Substitutions in a minibinder against a Bacteroides YubB domain

The starting design is a 66-residue minibinder that lays two helices across the strands of its target, the YubB ferredoxin-like domain-containing protein from Bacteroides sp. HPS0048. All structures and binding outcomes here are computed, with no experimental measurements behind them.

Target: MPNWCFTNYMFEGNKEEIKDLYDKLKSLEEMEKPLVENGFGTRWLGCVVSLFGGNWEEINCRGDFMNLELLDDNTIQLHTETAWGDMPEVWNFVLEKYESVIYYFYAEETGVCYYATNDSEGKYFPERFIVDQSEEGTEYFENETDLFAHIASVTGKSIKDQEEMKTAIELYNSKNEENDIYINEISFAS

Starting binder: REFTPEERERIYQKYREEIKRMFDNAANAEGNPYDDPGPLTDEELDAFVDRRLPSALKSYPFRLPR

Co-folded model of the target and the binder:
């Protein structure tokens, strides 16, 4: 099984182009037969490439879009699940058809510790740190202050810098092997 | 935003349905070029969705899926 990358997208643009983009993506979901009839279904990213006049055989399309929503006149939200990374070639190709549409993303592929966003200003994806614990799940933090406060609460230690946090985590994990604390930092990608 | 337990369950089931459909389609695709695994068991599917739910919830729209 490949590593699957979960990616969140926010598309922004003028009203007319956002409506056109949304209507086109929605039309794929509503088709009786997929635009590309190879068994992957109507939401396969190859159908997206084909709809916009591209050749899916030339663009990495391994995955589906889902959870398509028109949030307002200027904003589309959707998610993708894709094999071995997010699929920027698909969306960059789609956006070549528009003058005003850009996207912000947050991509997460935990199997290879890949956590990335292009949203440097934090408009939609302001989180920068991820804390995983097997019994508690995943939590997201925007900055070190909030991260340190959370780790201090979990470990019972006072934490003022990264070295104190690492020490507290190492001690905590030595006694709590079933609920180890793992921290990842979200990187910037374009 | 915080979701009630009922709202979380609806989001979970909606996402679960979409993931299941994706893997079921891949298993039945003629000449599957990716050699993807077959359909997920319910346990595998739930584990897959559980891992993604925190990220999905933070970017999910502020209204429940229909």
């Amino acid at each position: 099984m490949p590593n699957w990358c979960f990616t969140n997208y926010m598309f922004e643009g003028n009203k007319e182009e956002i409506k056109d983009l949304y209507d086109k993506l929605k039309s794929l979901e509503e088709m009786e037969k997929p635009l590309v009839e190879n068994g992957f279904g109507t939401r396969w990213l190859g159908c997206v490439v084909s709809l916009f006049g591209g050749n899916w055989e030339e663009i990495n399309c391994r995955g589906d879009f889902m959870n398509l929503e028109l949030l307002d006149d200027n904003t589309i939200q959707l998610h993708t699940e894709t094999a071995w990374g997010d699929m920027p070639e698909v969306w960059n190709f789609v956006l070549e058809k528009y003058e005003s549409v850009i996207y912000y993303f947050y991509a997460e592929e935990t199997g290879v510790c890949y956590y990335a966003t292009n949203d440097s200003e934090g408009k939609y994806f302001p989180e920068r740190f991820i804390v995983d614990q097997s019994e508690e799940g995943t939590e997201y933090f925007e900055n070190e202050t909030d991260l340190f406060a959370h780790i201090a609460s979990v470990t019972g230690k006072s934490i003022k810098d990264q070295e104190e946090m690492k020490t507290a985590i190492e001690l905590y994990n030595s006694k709590n092997e079933e609920n180890d604390i793992y921290i990842n930092e979200i990187s910037f990608a374009s | 935003r915080e979701f009630t337990p009922e709202e979380r369950e609806r989001i979970y089931q909606k996402y679960r349905e979409e993931i299941k459909r994706m893997f079921d389609n891949a298993a039945n695709a003629e000449g599957n070029p990716y050699d993807d695994p077959g359909p997920l068991t319910d346990e595998e599917l739930d584990a897959f969705v559980d891992r993604r739910l925190p990220s999905a919830l933070k970017s999910y729209p502020f209204r429940l899926p229909r």

The binder's first helix covers target Trp4, Met66 and Glu81, and the following loop meets target Phe40 and Arg62. The second helix crosses target Phe6, Asn8 and His79. Each round modifies the best design so far, the parent, and is compared with it.

In round 1, D36I gives a better predicted binder and is carried forward. Binder loop residue Asp36 loses its salt bridge to target Arg62, and isoleucine only grazes target Met1 and Trp4. However, binder Phe23 now reaches target Met1, and binder Tyr34 reaches target Pro2 and Trp4. This neighbouring nonpolar packing may outweigh the lost charge pair.

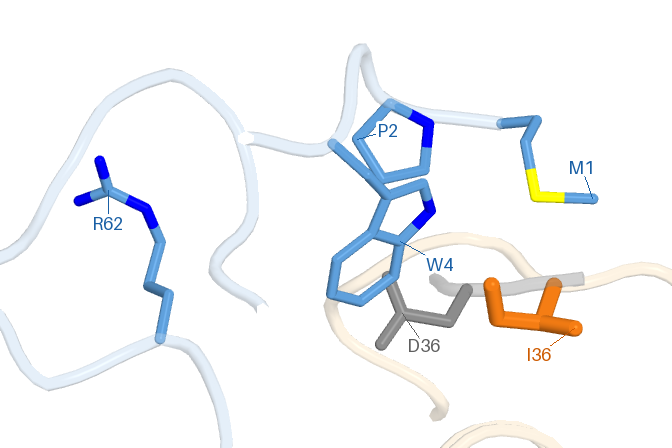
D36I near target Met1, Pro2, Trp4 and Arg62, with the old side chain gray, the new one orange and target residues blue. Only one of the repeated predictions is pictured each time, with dashes for its possible hydrogen bonds; the text counts only contacts that most of the models share.

Round 2, E18K+R51E, brings a predicted affinity loss and is dropped. In the first helix, Lys18 gives up the glutamate's contacts with target Met66 and the Asn67 backbone. In the second, Glu51 trades salt bridges to target Glu108 and Asp132 for a hydrogen bond to target Tyr114. Those acidic partners plausibly disfavor glutamate, but the pose also changes and neither charge reversal is isolated.

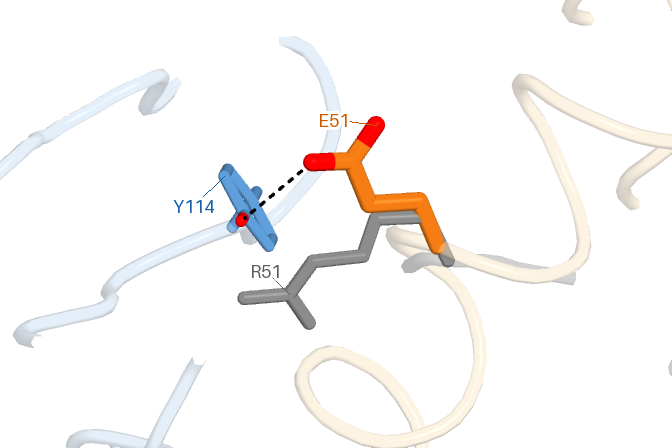
R51E near target Tyr114, with the old binder overlaid on the new pose.

In round 3, N25T produces looser predicted binding, and the parent stays. Threonine still lies against target Phe40 but lacks the hydrogen bond from binder Asn25 to its backbone, perhaps because its hydroxyl has less reach than the amide. The salt bridge from binder Arg51 to target Glu108 also disappears.

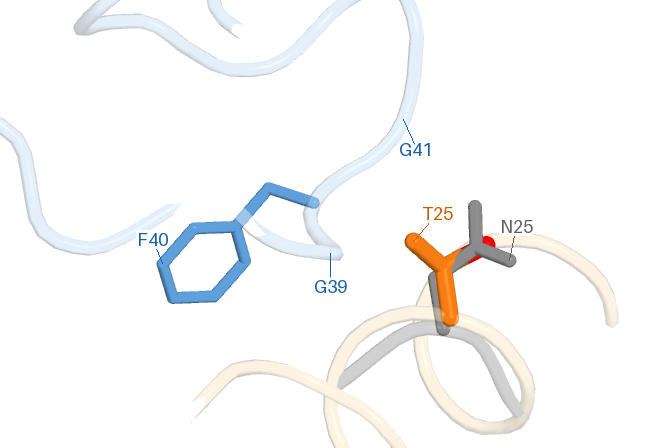
N25T beside target Gly39, Phe40 and Gly41.

In round 4, A56V is predicted to improve the interface and joins the parent. Both residues rest on target Phe6 from the second helix, where valine presumably covers more of the ring. Binder Ser55 gains hydrogen bonds to target Glu108 and Tyr140, while binder Arg51 loses several contacts, including its salt bridge to that glutamate.

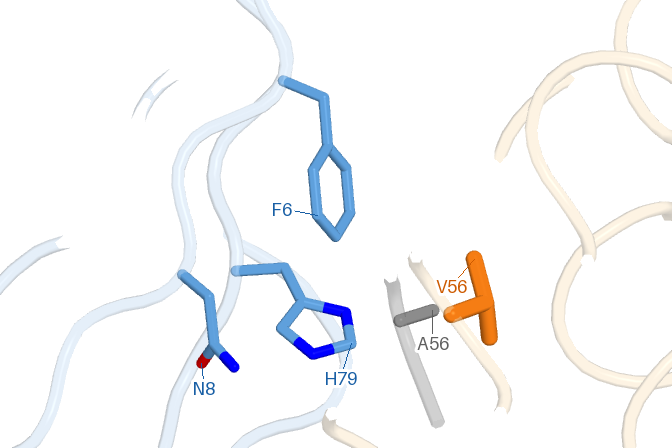
A56V beside target Phe6, Asn8 and His79.

In round 5, S55D makes a much worse predicted binder and is discarded. Aspartate keeps the hydrogen bond to target Tyr140 but leaves target Phe6 and places a negative charge beside target Glu108. Repulsion where serine supplied a hydrogen bond is the likely cause.

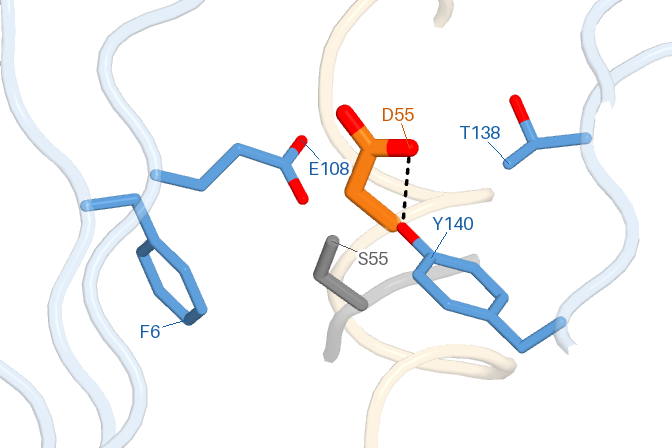
S55D among target Phe6, Glu108, Thr138 and Tyr140.

Round 6, F62L, has little expected effect on affinity and is not kept. Binder Phe62, late in the second helix, has no lasting partner, whereas leucine meets target Glu69, Leu71 and Gln77. This partly polar patch seems to offer it little.

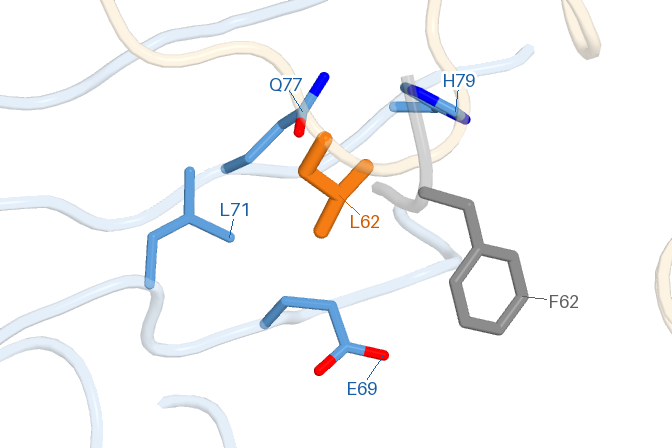
F62L near target Glu69, Leu71, Gln77 and His79, with the old binder overlaid on the new pose.

In round 7, L64E yields roughly equivalent predicted binding, leaving the parent in place. Leu64, in the binder's tail, only brushes target Leu71, and glutamate finds no stable partner. The final residues of the tail gain contacts with target Lys123 and Tyr124, without evident benefit.

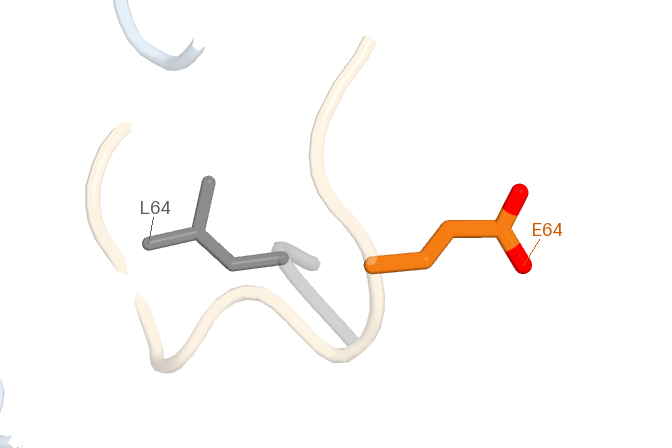
L64E, with the old binder overlaid on the new pose and no target residue near enough to draw.

In round 8, P61R+F62L improves the modelled interface, and both substitutions are retained. Binder Pro61 touched target Leu71, while Arg61 has no consistent contact. Binder Leu62 now settles against a hydrophobic patch of target Met10, Tyr124 and Phe125, and binder Arg63 gains contacts with target Asn67 and Glu69. Since F62L alone was neutral, removing proline may let the helix end rearrange, though P61R is not tested alone.

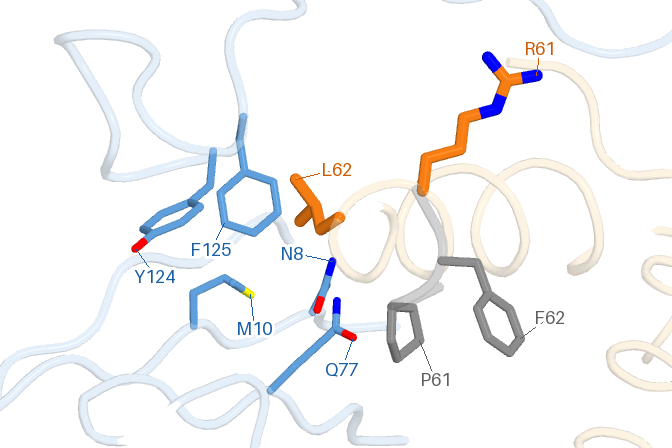
P61R+F62L near target Asn8, Met10, Gln77, Tyr124 and Phe125, with the old binder overlaid on the new pose.

In round 9, S59Y leaves predicted binding about the same and is set aside. Tyrosine exchanges the serine's hydrogen bond to target His79 for one to the target Asn67 backbone and covers more surface. Binder Tyr15 loses its packing against target Phe6 and Met66, possibly cancelling any gain.

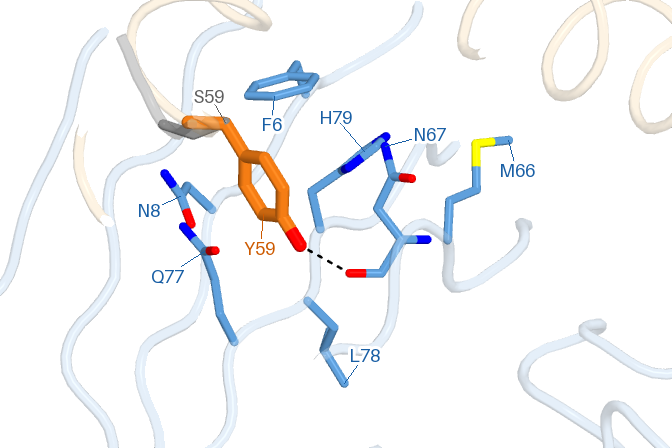
S59Y among target Phe6, Asn8, Met66, Asn67, Gln77 and His79.

Round 10, R63V, lowers expected affinity and is dropped. Valine still touches target Leu71 and Gln77, but cannot reproduce the arginine's salt bridge to target Glu69 or its hydrogen bonds to Gln77 and the Asn67 backbone. Binder Lys14 pairs with that glutamate instead, apparently without making up the loss.

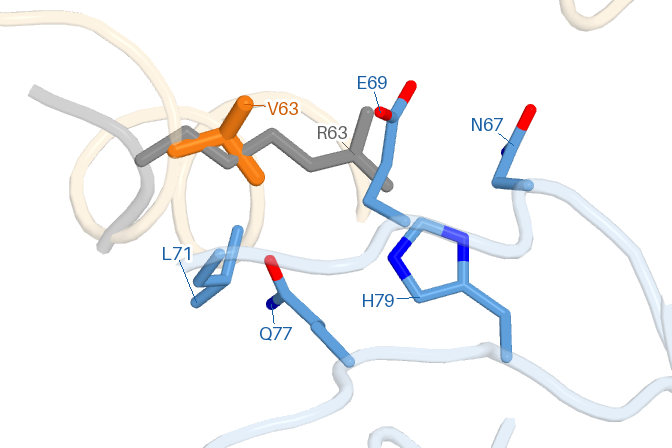
R63V near target Asn67, Glu69, Leu71 and Gln77.

In round 11, K14Q produces much the same predicted binding, so the parent stands. Lys14, in the binder's first helix, scarcely reaches target Asn67, and glutamine holds no contact, suggesting a peripheral position.

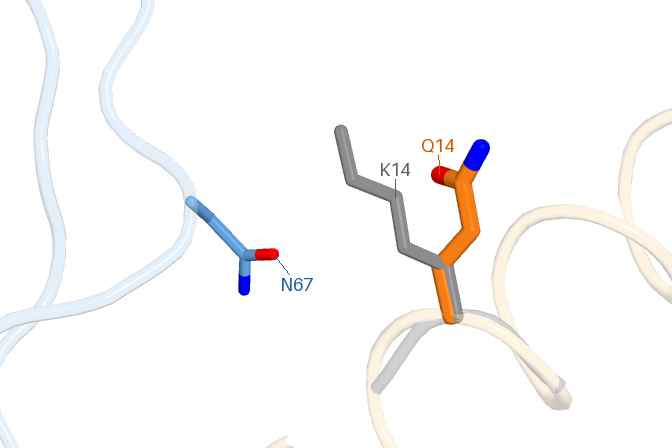
K14Q near target Asn67.

In round 12, A29V gives a modelled interface comparable to the parent's and is not adopted. Valine occupies the same loop site against target Gly39 and Phe40. Binder Glu30 loses its hold on target Asn38 while binder Asp35 gains a backbone hydrogen bond to target Met1, so the extra bulk seems merely to redistribute contacts.

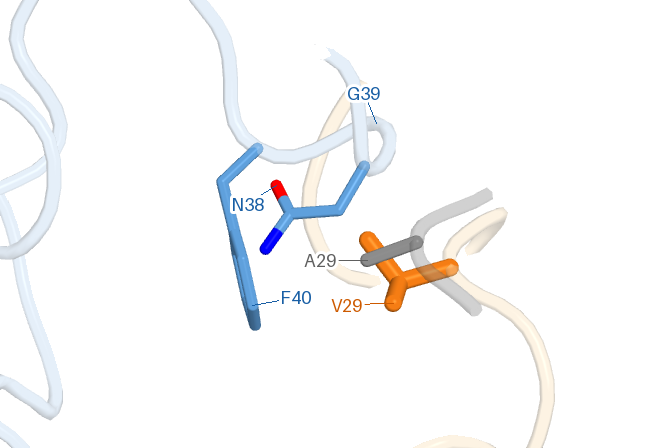
A29V beside target Asn38, Gly39 and Phe40.

In round 13, Y60H makes little difference to predicted binding and is not kept. Binder Tyr60 hydrogen-bonds to target Asn67 and lies against target His79, whereas the smaller histidine hardly reaches either. These contacts may be dispensable, or offset by new ones from binder Ile36 and Ser59.

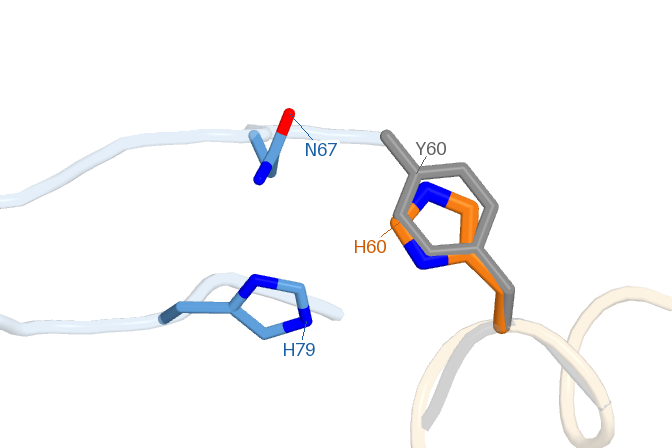
Y60H near target Asn67 and His79.

Round 14, F23G+Y34R, causes a large predicted affinity loss and is discarded. Binder Phe23 covered target Met1 and Trp4. Binder Tyr34 lay among target Pro2, Trp4, Phe40 and Arg62, and hydrogen-bonded to the target Gly63 backbone. Neither replacement maintains a contact. Dismantling this aromatic cluster probably explains the loss, and glycine may also weaken the helix, but the two effects cannot be apportioned between the substitutions.

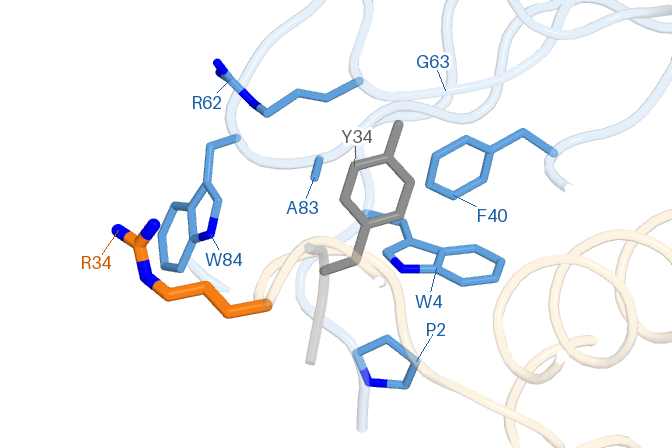
Y34R near target Pro2, Trp4, Phe40, Arg62 and Gly63.

In round 15, Y15V+R63W produces looser predicted binding, and the parent stays. Valine gives up the packing of binder Tyr15 against target Phe6, Met66 and Glu81, along with its hydrogen bond to Glu81. Tryptophan reaches target Met10, Leu71, Thr75 and Tyr124 but forfeits the arginine's polar bonds. This echoes R63V, although either substitution could contribute.

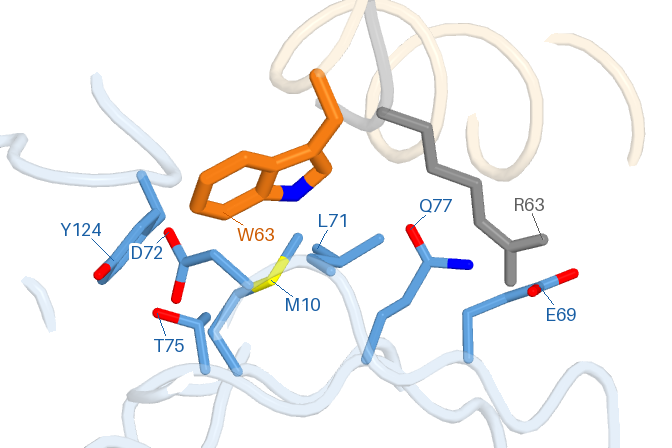
R63W near target Met10, Glu69, Leu71, Thr75, Gln77 and Tyr124.

In round 16, S59I leaves the modelled interface about level with the parent's and is set aside. Isoleucine loses the hydrogen bond to target His79 and touches target Phe6, while binder Tyr15 and Val56 lose contact with that ring. As with tyrosine, the larger side chain appears to gain packing at its neighbours' expense.

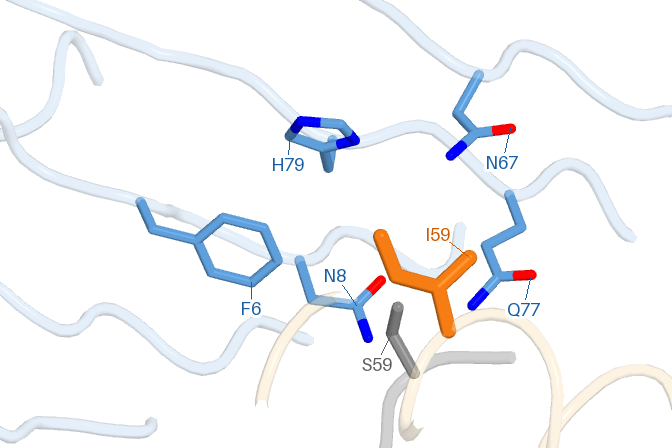
S59I among target Phe6, Asn8, Asn67, Gln77 and His79.

In round 17, F48Y brings no clear change in predicted binding and is not adopted. The ring, in the binder's second helix, stays on target Trp4, and the new hydroxyl can hydrogen-bond to target Glu81. That glutamate already pairs with binder Tyr15 and Arg52, so another donor may add little.

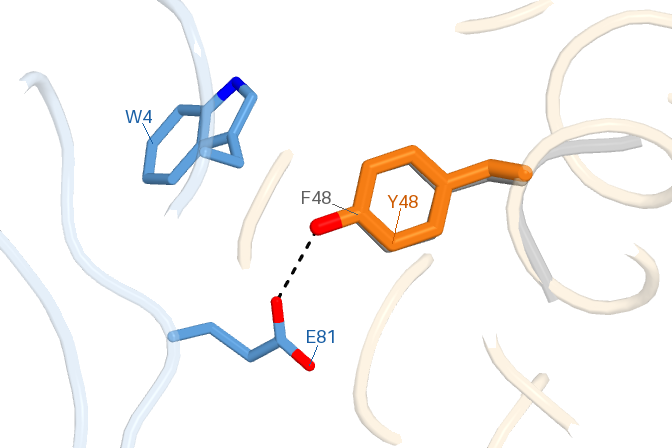
F48Y beside target Trp4 and Glu81.

The best design is the round 8 parent, carrying D36I+A56V+P61R+F62L. Its interface is confidently modelled, and it is predicted to bind far better than the starting design.

Final binder: REFTPEERERIYQKYREEIKRMFDNAANAEGNPYDIPGPLTDEELDAFVDRRLPSVLKSYRLRLPR

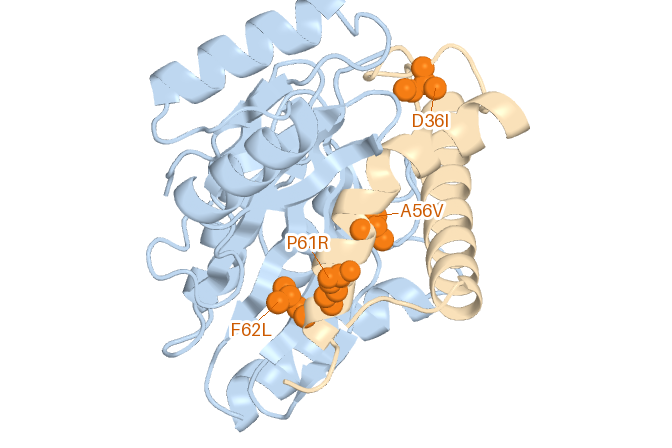
The final complex, with the target pale blue, the binder pale orange and side chains that differ from the start as orange spheres.

The predictions favor nonpolar cover for the target's exposed hydrophobic groups. That means binder Phe23 and Tyr34 around target Trp4, with Ile36 nearby, Val56 on target Phe6, and Leu62, accompanied by Arg61, against target Met10, Tyr124 and Phe125. They also favor matched polar partners: binder Asn25 for the target Phe40 backbone, a neutral hydrogen-bond donor at binder position 55 for target Glu108, and binder Arg63 for target Glu69. Binder Tyr15 and Arg52 engage target Glu81 in both the starting and final models, though neither is tested alone.

Binder positions 14, 29, 48, 59, 60 and 64 tolerate the replacements tried, without predicted gain. The models argue most strongly against a negative charge at position 55 and against removing the aromatic pair at 23 and 34. They also disfavor shortening the polar reach at 25 or 63, and reversing the charges at 18 and 51 together.